User: The target is the RNA polymerase-binding transcription factor DksA from Micromonosporaceae.

Target sequence: MTSTVHNPAELLRDTLEEQFRTHTDQLTELTVFSRQPDLGGYDRDTLNGLIASARQGVADAAQALRRMSEGTYGICERCQASIPVGRLEILPHARFCVPCQQKQVG

Starting minibinder: MEELERRYSSRRVREGLREVRKLRRIYEASIEGASPEERERKAKRFEFFLEILVNGIIRDFDEEEAREFLRLVREQ

Co-folded model of the target and the binder:
């Protein structure tokens, strides 16, 4: 007799795997789209911003999946505090708590 | 004017909404005179770009700001 045990981390992993695939597809499509001579009517700064956001999304999803495997998911990478659950509900791949995300210095 | 909006929404929320409206205006211009098939394809592209833009905007928001922003985007 066997039964499957489901837990919230398993559901979040499936979600993050789908997000990784989706963001990868988004980045690919944006990159191809941005090579059009007329940029499809979009200005270059808008497309560059979208590409940067999509690239970050791929990296975030990949790192979130790795941290789930390591047992560190949901812990801020900069200050090591727990990331608030409300933030994870909106951004399940978040790497930083809000203060650390806002304090990024170049 | 927008003075009341400023009193009830943070400046970051209002600036993010401005970026959403800019993207929406570009989309709306792109479908003028377009065939039904082109409109559907461009609408899917707009939803696609909008999702990317919104996710990028809310990365710096706290939970309350993010919820308010997402609600307002849906109302547009």
């Amino acid at each position: 007799m066997t039964s499957t045990v489901h837990n919230p981390a398993e559901l979040l992993r499936d979600t993050l795997e789908e997000q990784f695939r989706t963001h990868t597809d988004q980045l690919t499509e944006l990159t191809v789209f941005s090579r059009q001579p007329d940029l499809g009517g979009y200005d270059r700064d808008t497309l560059n911003g979208l590409i940067a956001s999509a690239r970050q999304g791929v990296a975030d999803a990949a790192q979130a999946l790795r941290r789930m495997s390591e047992g560190t998911y949901g812990i801020c990478e900069r200050c090591q505090a727990s990331i608030p659950v409300g933030r994870l509900e909106i951004l399940p791949h978040a790497r930083f708590c809000v203060p650390c995300q806002q304090k990024q210095v170049g | 004017m927008e003075e009341l909006e400023r009193r009830y929404s943070s400046r970051r929320v209002r600036e993010g909404l401005r970026e959403v409206r800019k993207l929406r205006r570009i989309y709306e211009a792109s479908i003028e005179g377009a065939s039904p098939e082109e409109r559907e394809r461009k609408a899917k592209r707009f939803e696609f770009f909008l999702e990317i833009l919104v996710n990028g905007i809310i990365r710096d928001f706290d939970e309350e700001e993010a919820r308010e922003f997402l609600r307002l985007v849906r109302e547009q």

All structures and binding outcomes here are computed, not measured.

Does the binder swap I58V lose or gain affinity?

Reply: Neither, by prediction. Valine rests against target L91 as isoleucine does, so the extra carbon seems dispensable. Binder R67 loses its salt bridge to target E89. The starting design remains the parent, the best design so far.

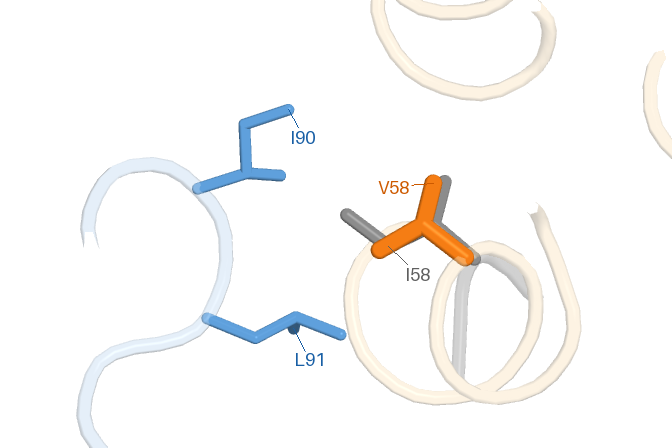
I58V near target I90 and L91, with the old side chain gray, the new one orange and target residues blue. Each close-up shows one of several predicted models, with close polar atoms joined by dashes; only those that persist from model to model count as bonds in the text.

User: Explain what I52R does to binding.

Reply: It leaves predicted binding about unchanged. Isoleucine nestles among target Q26, L50, S53 and A54, whereas arginine forms a salt bridge with target D60. Other binder residues gain contacts with target H93 and I90 and lose some with F33 and Y42. These trades may cancel, and the parent stays.

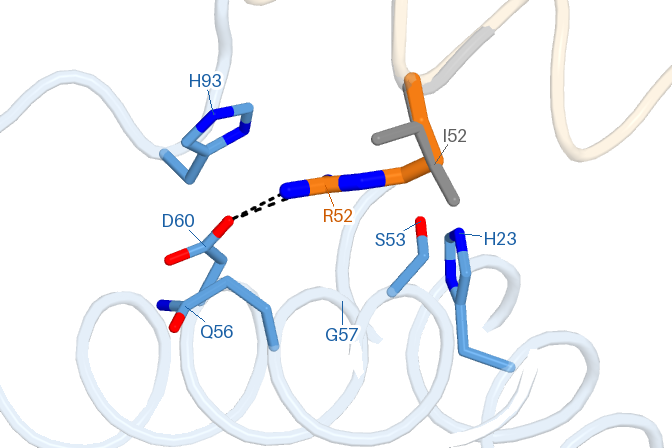
I52R near target S53, Q56 and D60, with the old binder overlaid on the new pose.

User: Should R12K be considered a gain-of-binding swap?

Reply: No, it is predicted to be neutral and is not kept. Either positive side chain only grazes target Q102.

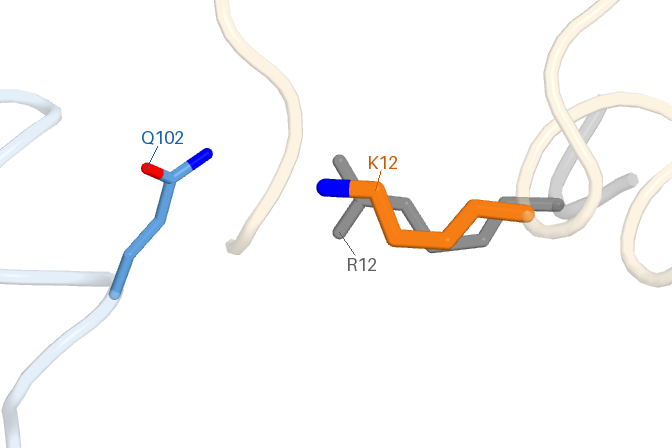
R12K beside target Q102.

User: Does F48W/E63A bind less well than the parent?

Reply: No, it is predicted to bind better and becomes the parent. On binder helix 3, tryptophan keeps phenylalanine's contact with target E29 but loses Q26. On helix 4, glutamate lies against target G86, while alanine just brushes R87. These contacts don't explain the gain, and neither swap can be credited alone.

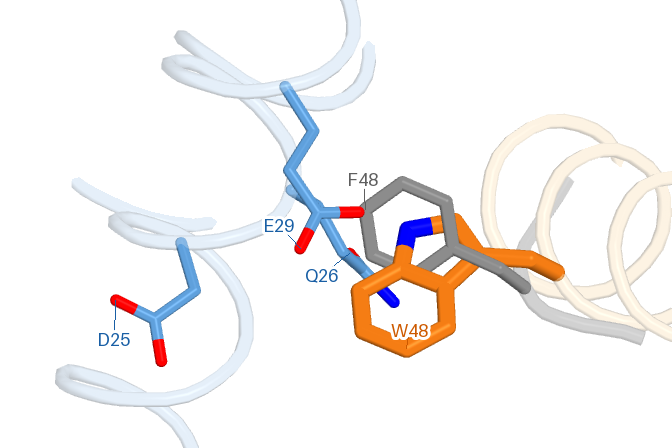
F48W near target D25, Q26 and E29.

User: Does binding survive W48M intact?

Reply: Yes, and it is predicted to improve. Methionine keeps target E29 and regains Q26, suggesting that a flexible chain fits this helix surface better than a broad ring. The parent now carries M48 and A63.

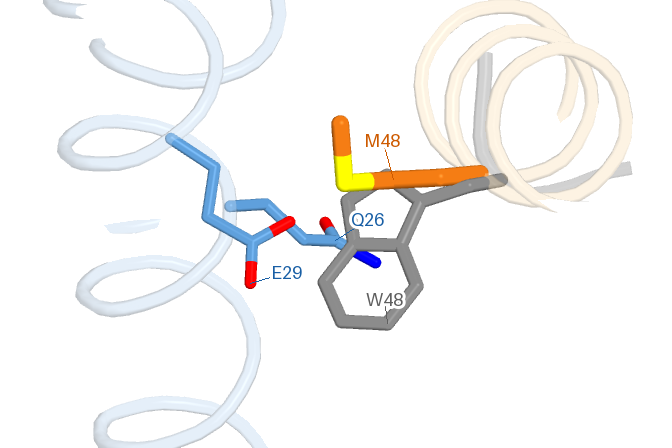
W48M beside target Q26 and E29.

User: Does M48V/R59D lose or gain affinity?

Reply: Computed affinity is about level, so the parent stays. Valine touches target H23 and Q26 instead of Q26 and E29. Aspartate gives up arginine's contacts with target Q56 and H93 and its salt bridge to D60, finding Q101 and a backbone hydrogen bond with R87. The binder shifts, and its R45 pairs with target E29, perhaps compensating.

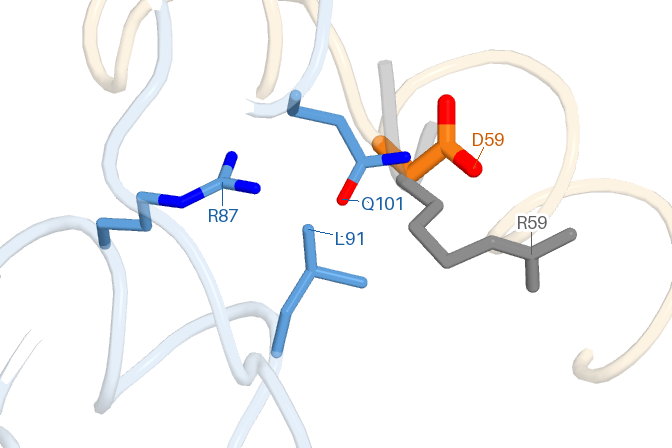
R59D near target R87, L91 and Q101, with the old binder overlaid on the new pose.

User: What does I52F/I58L do to binding?

Reply: It greatly impairs predicted binding and is dropped. In this parent, I52 touches target Q26, L30, L50, S53 and A54. Phenylalanine adds H23 but loses L50 and S53, while binder L58 still meets target L91. The ring may be too bulky, though this step doesn't separate the swaps.

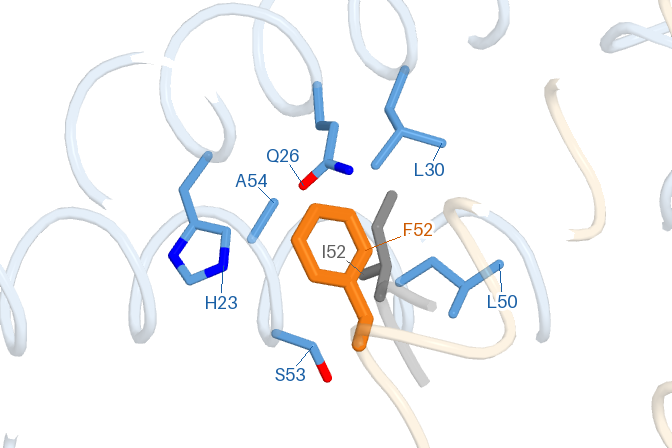
I52F among target H23, Q26, L30, L50, S53 and A54.

User: Is F49W a gain-of-binding swap?

Reply: No, modelled binding is about the same, and F49 stays. Both rings lie on the largely hydrophobic patch of target L30, F33, Y42, L47 and L50. Tryptophan also reaches target E29 and hydrogen-bonds to Q26, but binder M48 and E51 lose those respective interactions, possibly offsetting the gain.

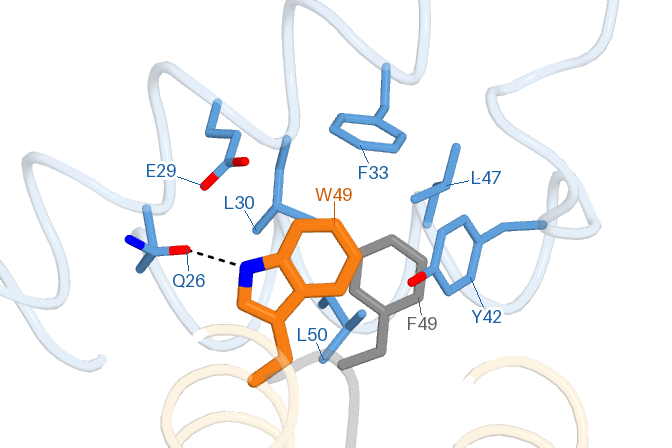
F49W among target Q26, E29, L30, F33, Y42, L47 and L50.

User: Does L23M/I58V bind less well than the parent?

Reply: No, about as well in the prediction. Binder position 23 exchanges target Y42 for L50, one nonpolar contact for another, and position 58 keeps target L91. Added contacts elsewhere bring no clear benefit, so the parent stays.

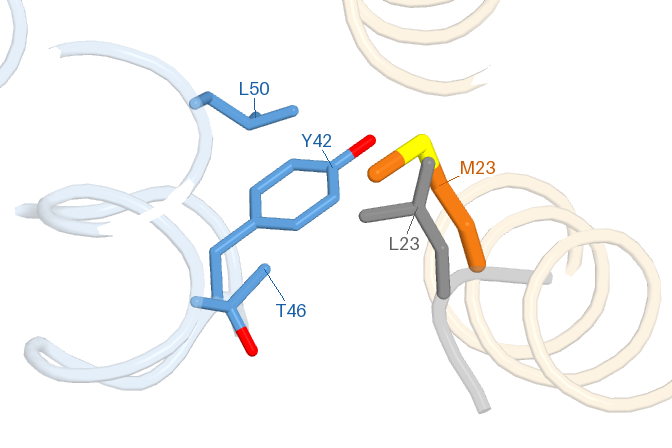
L23M near target Y42, T46 and L50.

User: Does binding survive Y27V intact?

Reply: No, it is predicted to weaken, so Y27 stays. Both residues only skim target Y42, which explains little. Binder F49 loses target L47 and binder E51 loses its hydrogen bond to target Q26, so the tyrosine may help position the neighboring helix.

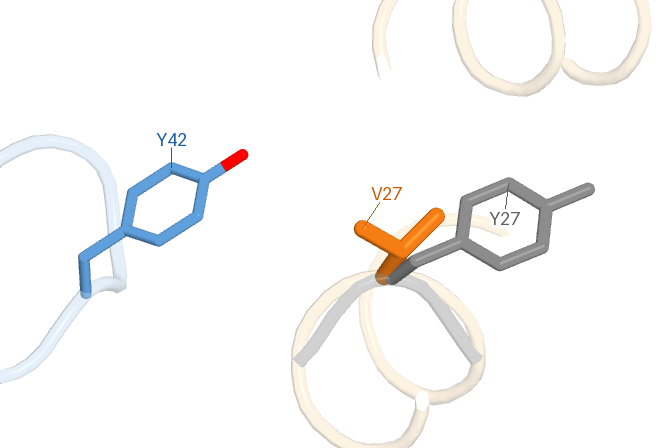
Y27V beside target Y42, with the old binder overlaid on the new pose.

User: Does I52S/D62V lose or gain affinity?

Reply: It loses a great deal of predicted affinity and is discarded. Serine hydrogen-bonds to target H23 and Q26 but abandons isoleucine's packing around L30, L50 and A54. In the binder's loop, valine settles against target V98, which aspartate only grazes. Lost nonpolar packing at 52 is a plausible cause, though either swap could contribute.

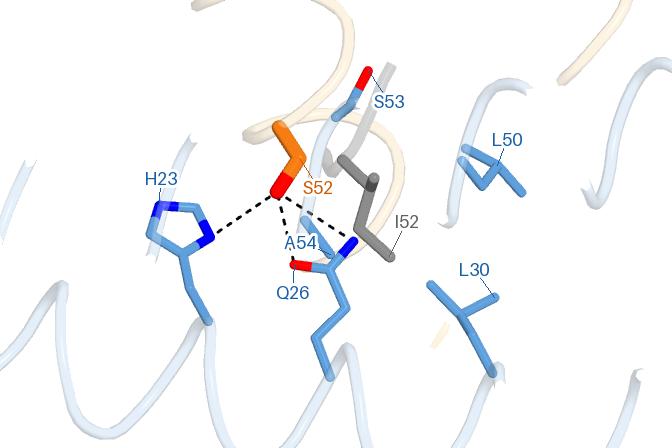
I52S among target H23, Q26, L30, L50, S53 and A54.

User: Explain what F46R/I52D does to binding.

Reply: It severely impairs modelled binding, and the parent stays. Arginine loses phenylalanine's faint contact with target Y42. Aspartate replaces isoleucine's packing with a hydrogen bond to target S53, and the binder shifts. Putting a charge against a partly nonpolar site is probably costly, but that effect isn't isolated.

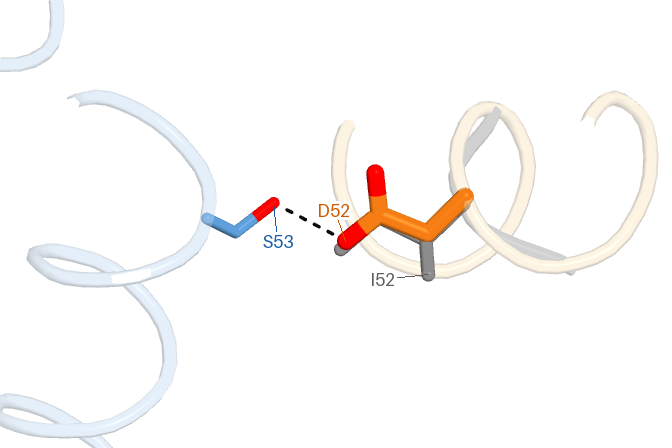
I52D beside target S53, with the old binder overlaid on the new pose.

User: Should N55F/R59E count as a gain-of-binding variant?

Reply: No, it is predicted to lose binding and is not kept. Phenylalanine lies against target L91 and H93, where asparagine merely brushed H23. Glutamate trades the salt bridge with target D60 for contacts with R87 and Q101. R59D made that trade in a neutral step, so the missing bridge alone may not explain the loss.

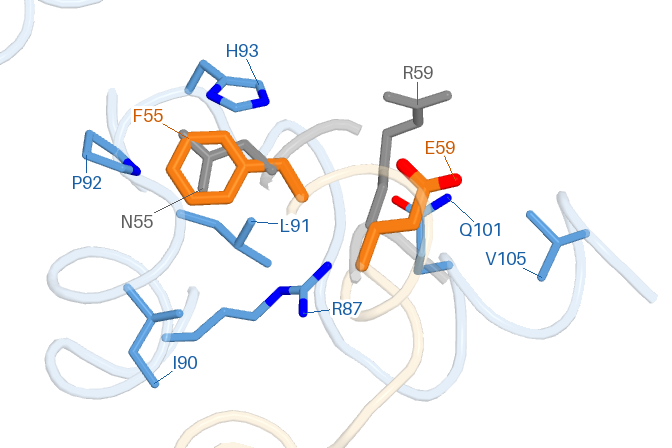
N55F/R59E near target R87, L91, H93 and Q101, with the old binder overlaid on the new pose.

User: Does R12L/A66D bind less well than the parent?

Reply: Yes, far less well by prediction, so both swaps are dropped. Leucine loses arginine's contact with target V105. Aspartate presses against target I90, which alanine touches lightly. A carboxylate likely suits that hydrophobic neighbor poorly, although either swap could be responsible.

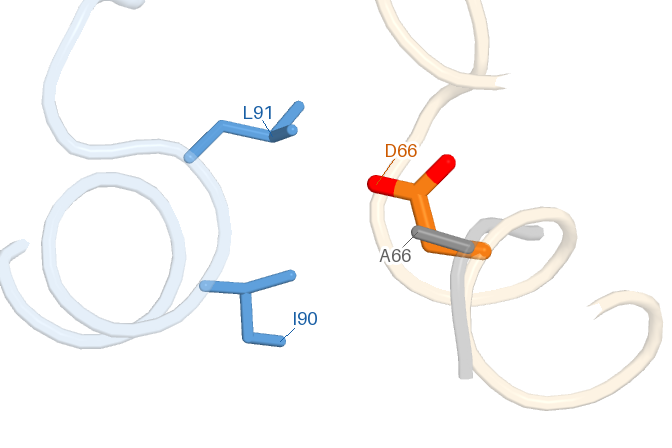
A66D beside target I90 and L91.

User: Does binding survive I52T/L53F intact?

Reply: No, computed binding weakens sharply, and the parent stays. Threonine hydrogen-bonds to target H23 and Q26 but loses L30, L50 and A54. Phenylalanine leans on target G49 and L50, where leucine hardly reached L50. As with serine, a hydroxyl may substitute poorly for nonpolar packing, though the new ring could also matter.

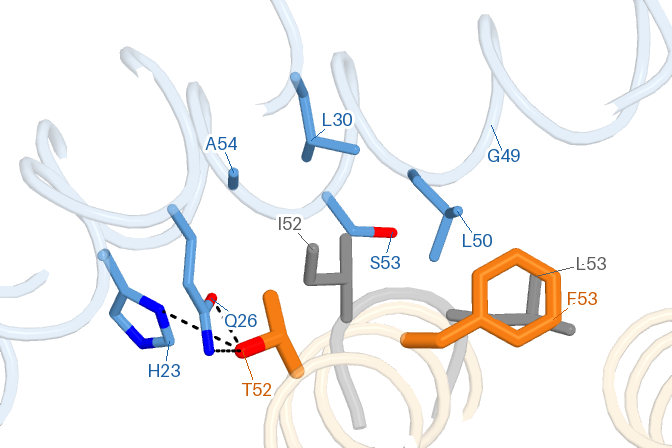
I52T/L53F near target H23, Q26, G49, L50 and S53.

User: What does A29R/I52V do to binding?

Reply: It enhances predicted binding, giving a new parent. Valine, similar to threonine in shape but nonpolar, keeps all of isoleucine's target partners. Binder position 29 has no stable target contact before or after. Binder M48 gains target L30, binder D60 makes a backbone hydrogen bond with target Q102, and binder R67 pairs with target E89. The smaller valine may allow a closer fit, but the credit belongs to the pair.

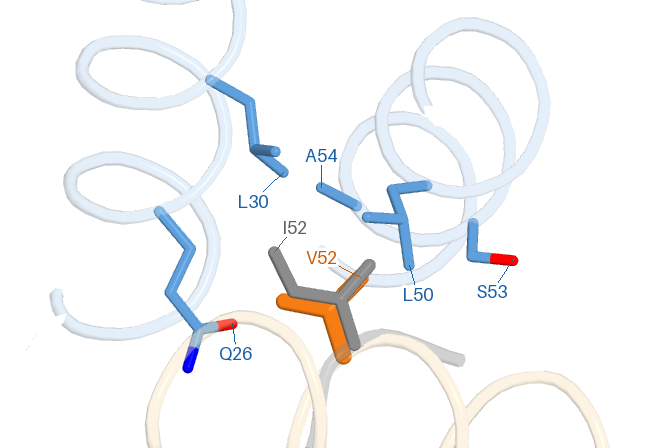
I52V among target Q26, L30, L50, S53 and A54.

User: Does I26M lose or gain affinity?

Reply: Neither, by prediction, so I26 stays. Methionine keeps target Y42 and extends to D43 and T46, suggesting that extra reach here adds little.

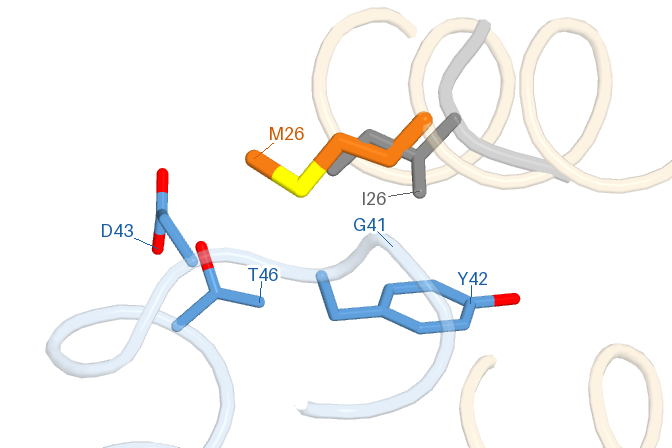
I26M near target G41, Y42, D43 and T46.

User: Explain what I26Q/Y27F does to binding.

Reply: It leaves expected binding about unchanged, and the parent stays. Glutamine keeps target Y42 and adds hydrogen bonds to D43 and T46, which may only repay the cost of shedding water. Phenylalanine skims target Y42 as tyrosine does. Given the loss with Y27V, the ring seems more useful than the hydroxyl.

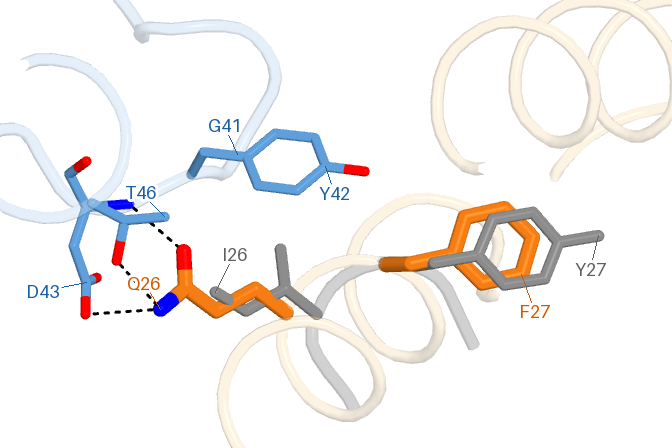
I26Q/Y27F near target G41, Y42, D43 and T46.

User: Which design is best overall, and what does this target want?

Reply: The best carries A29R/F48M/I52V/E63A and is predicted to bind far better than the start, with a confidently modelled interface.

Its sequence: MEELERRYSSRRVREGLREVRKLRRIYERSIEGASPEERERKAKRFEMFLEVLVNGIIRDFDAEEAREFLRLVREQ

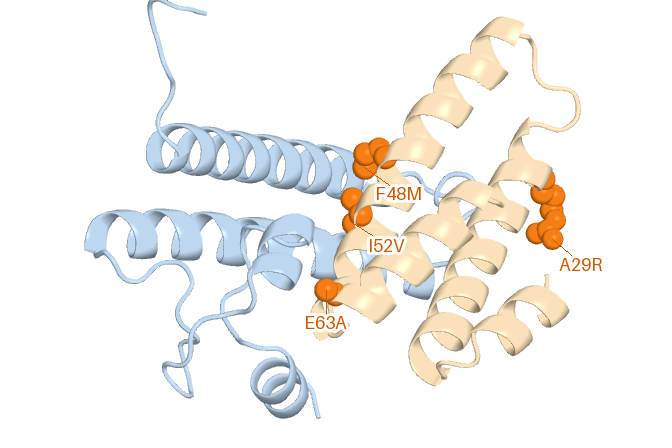
The whole final complex, with the target pale blue, the binder pale orange and side chains that differ from the start as orange spheres.

The predictions favor a nonpolar face on binder helix 3: flexible methionine at 48 against target Q26, E29 and L30, an aromatic ring at 49 on the patch around target F33 and Y42, and a compact branched residue at 52 among target L30, L50 and A54. Isoleucine or valine at 58 covers target L91. On helix 4, small A66 meets target I90. Binder R59 and R67 form salt bridges with target D60 and E89, respectively, though neither appears indispensable. Helix 2 tolerates some variety at 23 and 26 but seems to prefer a ring at 27.

The predictions argue against valine at binder position 27, phenylalanine or short polar or acidic residues at 52, and aspartate at 66, although the warnings at 52 and 66 rest on paired swaps. Arginine is tolerated at 52, perhaps because it can reach target D60. Overall, they favor preserving close nonpolar packing over adding hydrogen bonds.